Tuning a nanobody against HI_1250

The starting design is a 121-residue nanobody that sits on a patch of helices and a connecting loop of HI_1250, an uncharacterized protein from Haemophilus influenzae. Every structure and outcome here comes from a structural model, so each is a plausible prediction that no experiment has checked.

Target sequence: MFNLKREHFRDDYLYRFYQYGDTHSKIPSNLYKVLARKLDMISASENINDLRSPPANHLELLEPKENKIYSIRVNKQYCLIFKYENNEVNNLYLDPHSYNL

Starting design: EVQLVESGGGVVQPGGSLRLSCAASGFTISDYAMYWYRQAAGIERELIARIRILGKTDYVDSVKGRFTISRDNSENTMYLQMNSLRAEDTGLYYCAKSGDYEDDSSSGKIWGQGTLVTVSS

Modelled complex:
Amino acid sequence: MFNLKREHFRDDYLYRFYQYGDTHSKIPSNLYKVLARKLDMISASENINDLRSPPANHLELLEPKENKIYSIRVNKQYCLIFKYENNEVNNLYLDPHSYNL
Amino acid sequence: EVQLVESGGGVVQPGGSLRLSCAASGFTISDYAMYWYRQAAGIERELIARIRILGKTDYVDSVKGRFTISRDNSENTMYLQMNSLRAEDTGLYYCAKSGDYEDDSSSGKIWGQGTLVTVSS
């Protein structure tokens, strides 16, 4: 099982939420349970295709595809963005949806 | 207002068991990570157990296999089952709610007042 460490995250606040459950103003309280679930899915994955389930993840390889940057949906507004290569997650961050905040 | 009230402490012999309770009010415990800490005389508080938002548990090595953290979301209460108690487990036991990352005061955690556990022959 893959366990996420601080170096896998872009932002310290997201690591602290993952590891310690610490709150932050960038994480709405109604997101806590679904975000925790999505972070646990990433942590438990053995390859990128594990993240295609459930379909609600809407796993997407972002352009340009050679950079191996993926997105999964957290809710209607938020996604998790990360590089996934050689069974390793890097630069993981929480992103509000691009069009309307 | 947010409150945590610990109970269940007492005096037990080595090898004995106790179950501690942490009754929460003012918030829903299943929305936050919750913790057990202990403090022996002359020592800083130490984290001993955590239950995460989705129910996964973590323990420090010194209590792993002997202590079990759990919660009852319908009663808004967290528990610590302590088995095979040792003299070095003596101390004041606190429950805590996860902190706010942006709050600088003492990690931002909310604490109870503690319940005393004494393990002596």

Residues are numbered sequentially along each chain, without an antibody scheme. The binder's R50, Y35, S98 and G99 hydrogen-bond to the backbone of target Q19, Y20, G21 and T23, respectively. In CDR1, D31 forms a salt bridge with target K33. In CDR2, I53 and L54 rest against target F17, K33, A36 and R37. In CDR3, Y101 lies against target D12, Y13, R16 and H24, while E102 reaches target H24 and S25. Each variant is built on the best design so far, called the baseline, and compared with it.

Is predicted binding worse or better with A33I in CDR1?

Result: Worse, so the baseline stays. The binder's alanine only grazes target Y20 and G21, and with isoleucine the model finds no reliable placement. There may be too little room beside the target loop for a branched side chain.

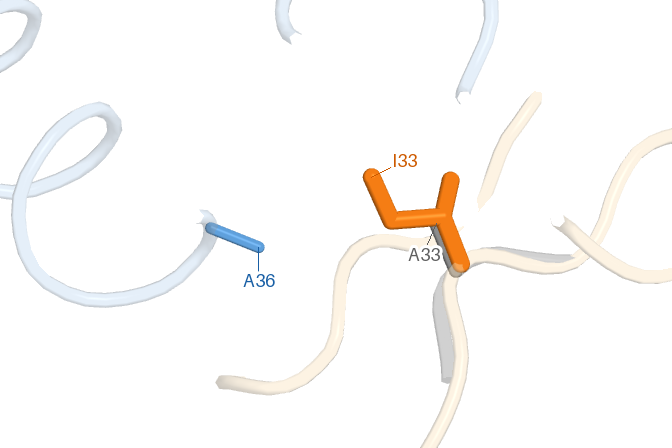
A33I with target A36, the old binder overlaid on the new pose, showing the old side chain in gray, the new in orange and the target in blue. These views use one predicted model apiece and draw its polar contacts as dashes; some don't hold up in repeat predictions, and the text doesn't count them.

Can you tell whether modelled binding gets worse or better with A33I/S98N/E102S/D103G?

Result: Worse, most likely, and none of it is kept. Besides A33I, this variant alters CDR3, where S98 bonds to the backbone of target G21, E102 bonds to target S25, and D103 has no lasting partner. Its pose is uncertain. A33I is harmful alone and could account for the loss, but the others may contribute.

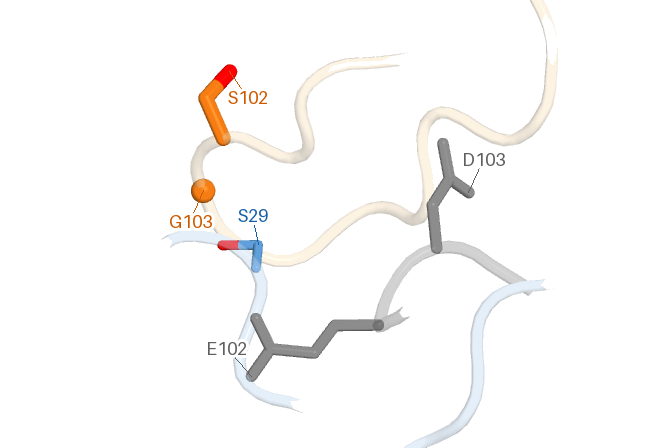
E102S and D103G with target S29, the old binder overlaid on the new pose.

What is the verdict on D31N/D100E/E102S/D103G?

Result: Beneficial in the model, and this becomes the baseline. N31 gives up the salt bridge and only brushes target Y32 and K33. S102 lets go of target H24 and S25, and binder Y101 also leaves H24. E100 stays at the fringe of the target loop, and position 103 still has no stable contact. These losses do not explain the gain, and no single mutation can take the credit.

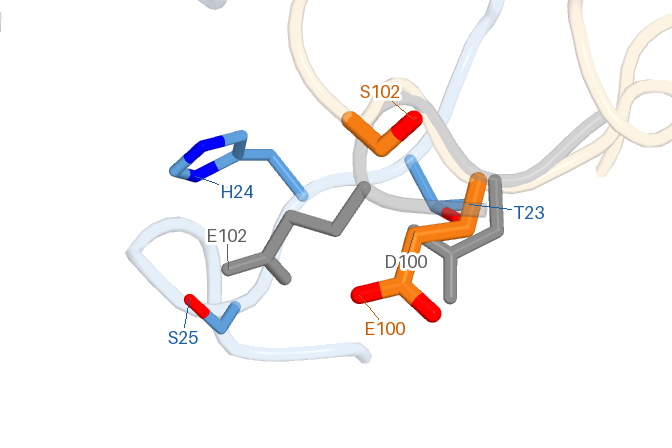
E102S and D100E with target T23, H24 and S25.

Should Y101W in CDR3 be considered a downgrade from the baseline?

Result: No, it is predicted to be essentially a lateral move, and tyrosine stays. Tryptophan keeps the packing against target D12, Y13 and R16 and the backbone bond to T23, and also reaches D22 and H24. Either aromatic ring seems to serve, and touching more of the target brings no clear benefit.

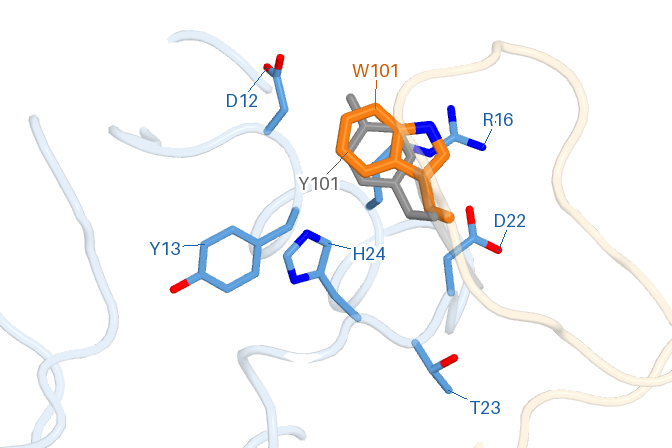
Y101W with target D12, Y13, R16, D22, T23 and H24.

Is binding expected to be worse or better with S30Y/G99L/E100Y/Y101W?

Result: Far worse, and the variant is dropped. In the baseline, S30 hydrogen-bonds to target K33, G99 and Y101 pair with the backbone of target T23, and E100 skims the same loop. With all four enlarged, no dependable pose emerges. Y101W is tolerated alone, so suspicion falls on the other mutations or on the combination.

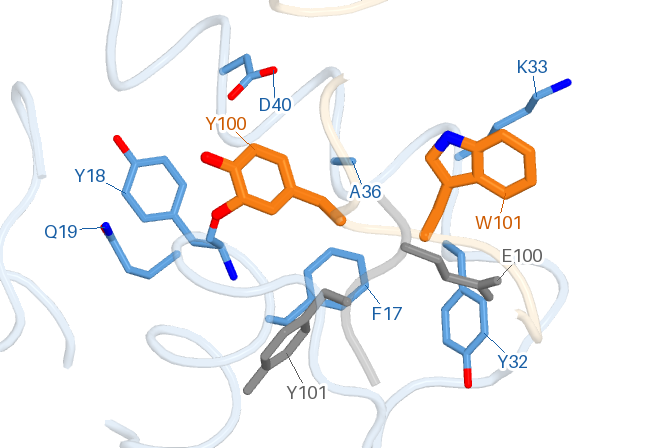
Y101W and E100Y with target residues including F17, Y32, K33 and A36, the old binder overlaid on the new pose.

Can you say whether G99H alone, in CDR3, makes predicted binding worse or better?

Result: Much worse, most likely, so glycine stays. G99 makes a backbone-to-backbone hydrogen bond with target T23, whereas the histidine variant cannot be placed with confidence. Glycine has no side chain and adopts backbone angles that other residues resist, and either property could be what lets the two loops meet.

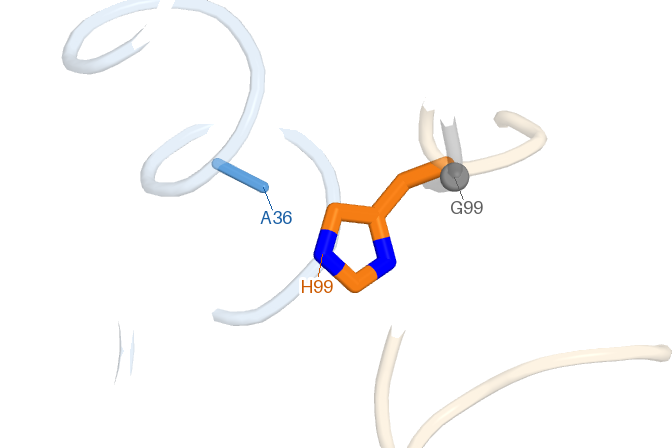
G99H with target A36, the old binder overlaid on the new pose.

What is the verdict on S30D/Y32H/R52K/S98N?

Result: Strongly detrimental in the prediction, so the baseline holds. All four original residues touch the target. S30 bonds to target K33, binder Y32 leans on target T23 and Y32, and S98 bonds to the backbone of target G21. R52 bonds to the backbone of target Y18 and forms a salt bridge with target D40. The variant has no trustworthy pose, and this test cannot tell us which mutation is responsible.

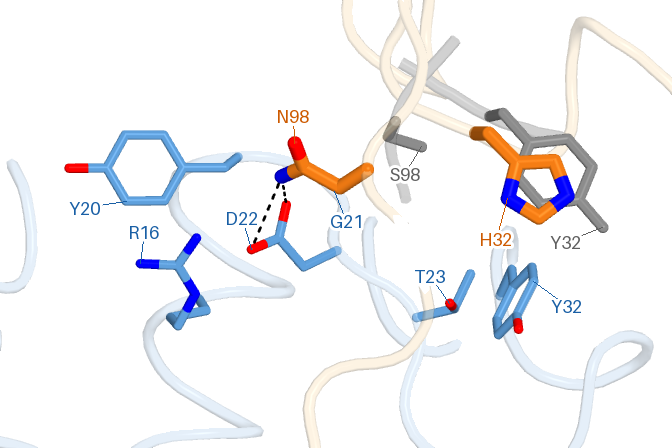
S98N and Y32H with target R16, Y20, G21, D22, T23 and Y32.

Does Y32S in the binder's CDR1 count as a downgrade?

Result: Yes, a predicted downgrade, and it is not kept. Serine loses the tyrosine's packing against target T23 and Y32. The hydrogen bond to target K33 passes from binder S30 to N31, and binder Y35 and R50 settle against target Y20 and Q19. These adjustments apparently fail to make up for the missing ring.

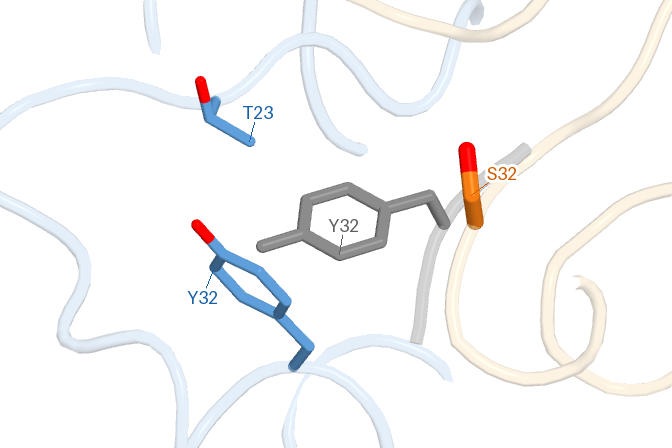
Binder Y32S with target T23 and Y32.

Is computed binding worse or better with R50H/R52F/G99F/E100H?

Result: Far worse, leaving the baseline as it is. The variant removes two CDR2 arginines that reach the backbone of target Q19 and Y18 and the charge of target D40. It also puts rings where CDR3 approaches target T23. No convincing pose remains. G99F is a reasonable suspect given G99H, but it is not tested alone.

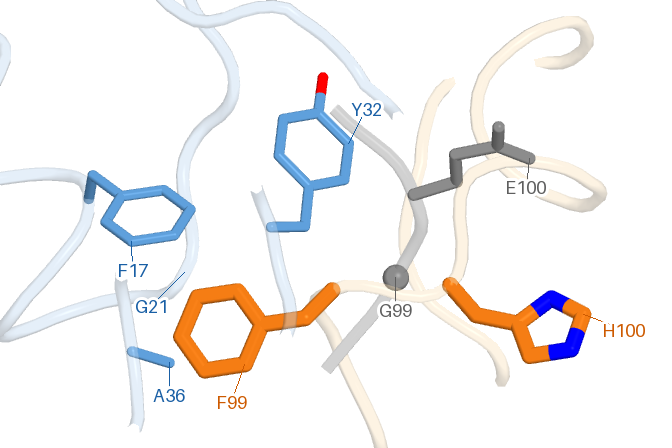
G99F and E100H with target F17, G21, Y32 and A36, the old binder overlaid on the new pose.

Can you tell whether Y101A makes modelled binding worse or better?

Result: Far worse, most likely, so Y101 is retained. Alanine removes the ring that covers target D12, Y13 and R16, and the model no longer settles on a placement. Alanine could in principle still make the backbone bond to target T23. Since tryptophan is tolerated, the broad side chain is probably what matters.

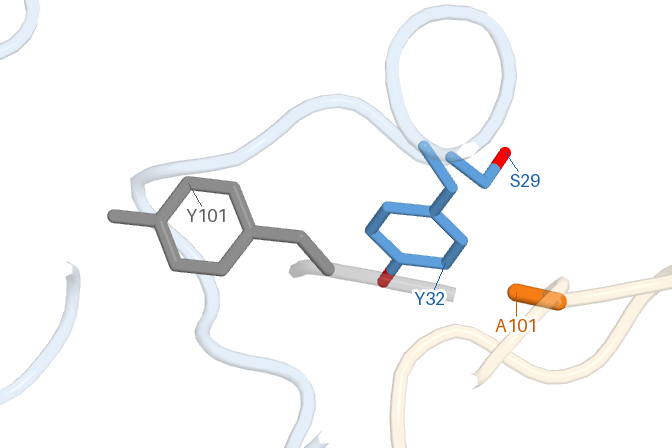
Y101A with target S29 and Y32, the old binder overlaid on the new pose.

What is the verdict on S107A in CDR3?

Result: Probably detrimental in the model, and serine stays. S107 makes only glancing contact with target R16 and D22, and alanine makes none that persists. A hydroxyl may suit these charged neighbors better than a methyl group, though so light a contact is thin evidence.

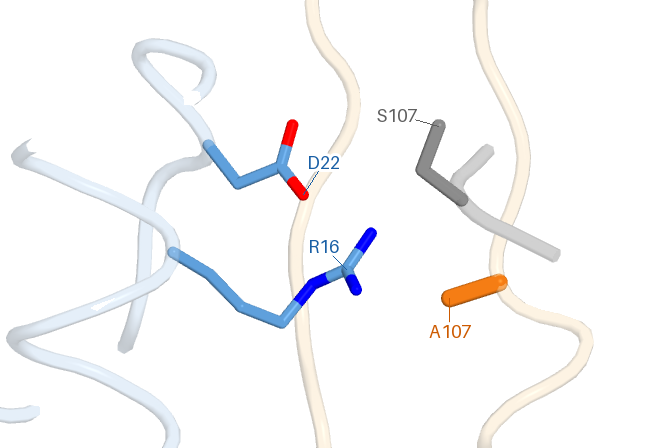
S107A with target R16 and D22.

Should S107L be considered a downgrade from the baseline?

Result: Yes, a computed downgrade, and it is set aside. With leucine in place of the serine near target R16 and D22, the pose becomes uncertain. Both nonpolar replacements point the same way, suggesting that this edge of the interface prefers a small polar residue.

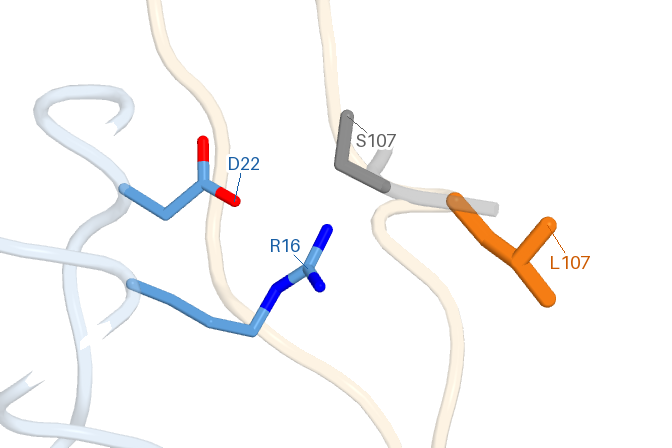
S107L with target R16 and D22.

Is predicted binding worse or better with S30D alone, in CDR1?

Result: Better, and D30 joins the baseline. The serine's hydrogen bond to target K33 becomes a salt bridge, and pairing a negative carboxylate with the positive lysine plausibly explains the gain. S30D is also part of an earlier losing variant, which shows how a group of mutations can hide a useful one.

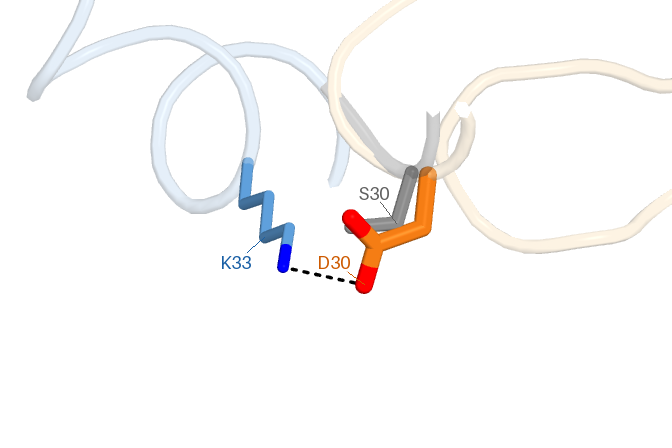
S30D with target K33.

Can you say whether modelled binding gets worse or better with binder Y32H?

Result: Better, most likely, and H32 is carried forward. Histidine still lies against target Y32, though no longer against T23. Next door, binder N31 gains a hydrogen bond to the backbone of target S29 and its own packing against target Y32. A smaller ring may let CDR1 settle more closely while preserving a contact that serine loses.

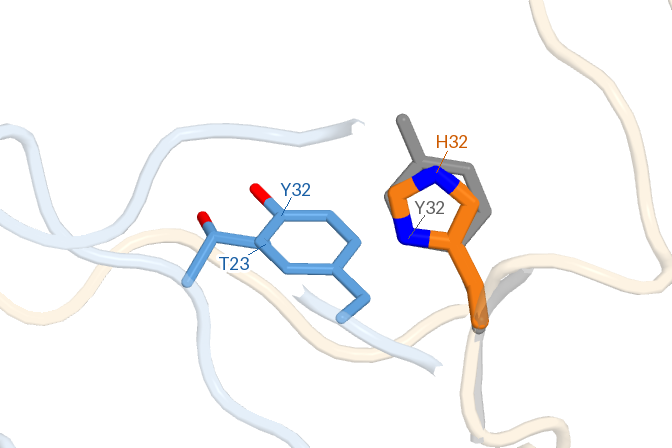
Binder Y32H with target T23 and Y32.

What is the verdict on N31D, which restores the starting residue?

Result: Strongly detrimental in the prediction, so N31 stays. Aspartate forms a salt bridge with target K33 but gives up the contacts with target S29 and Y32, and binder S98 stops packing against target G21. New contacts from binder K56, Y101 and S106 to target D40, H24 and R16, respectively, do not compensate. Asparagine's side chain can donate a hydrogen bond to a backbone carbonyl, which aspartate's cannot, and a second negative charge beside D30 may compete for the same lysine.

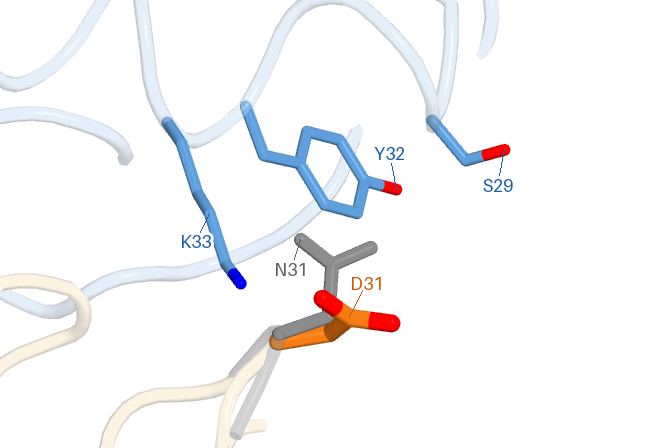
N31D with target S29, Y32 and K33.

The best design overall carries S30D/D31N/Y32H/D100E/E102S/D103G. It is predicted to be far better than the start, and its modelled interface is moderately confident.

Final design: EVQLVESGGGVVQPGGSLRLSCAASGFTIDNHAMYWYRQAAGIERELIARIRILGKTDYVDSVKGRFTISRDNSENTMYLQMNSLRAEDTGLYYCAKSGEYSGDSSSGKIWGQGTLVTVSS

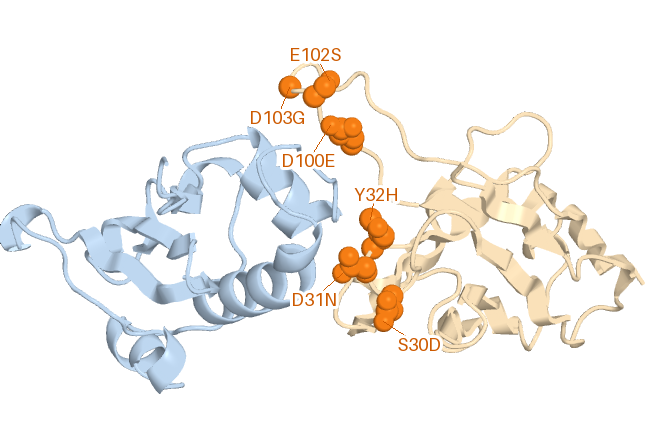
The final complex, with the target in pale blue, the binder in pale orange and the side chains that differ from the start as orange spheres.

The predictions favor a binder that holds the target's backbone from Q19 to T23, here through binder Y35, R50, S98 and G99, with position 99 left as glycine. They favor a large aromatic residue at binder position 101, tyrosine or tryptophan, against target D12, Y13 and R16. The binder's I53 and L54 supply nonpolar packing against the helices, although no variant tests them. In CDR1, the preferred arrangement is an acid at 30 for target K33, a neutral amide at 31 for the backbone of target S29, and a compact ring at 32 against target Y32.

The predictions argue against bulk at binder positions 33 and 99, losing the ring at 32 or 101, a second acid at 31 and, with less certainty, nonpolar residues at 107. They also caution against judging a mutation by the contacts it adds, since even a new salt bridge can come with a poorer design.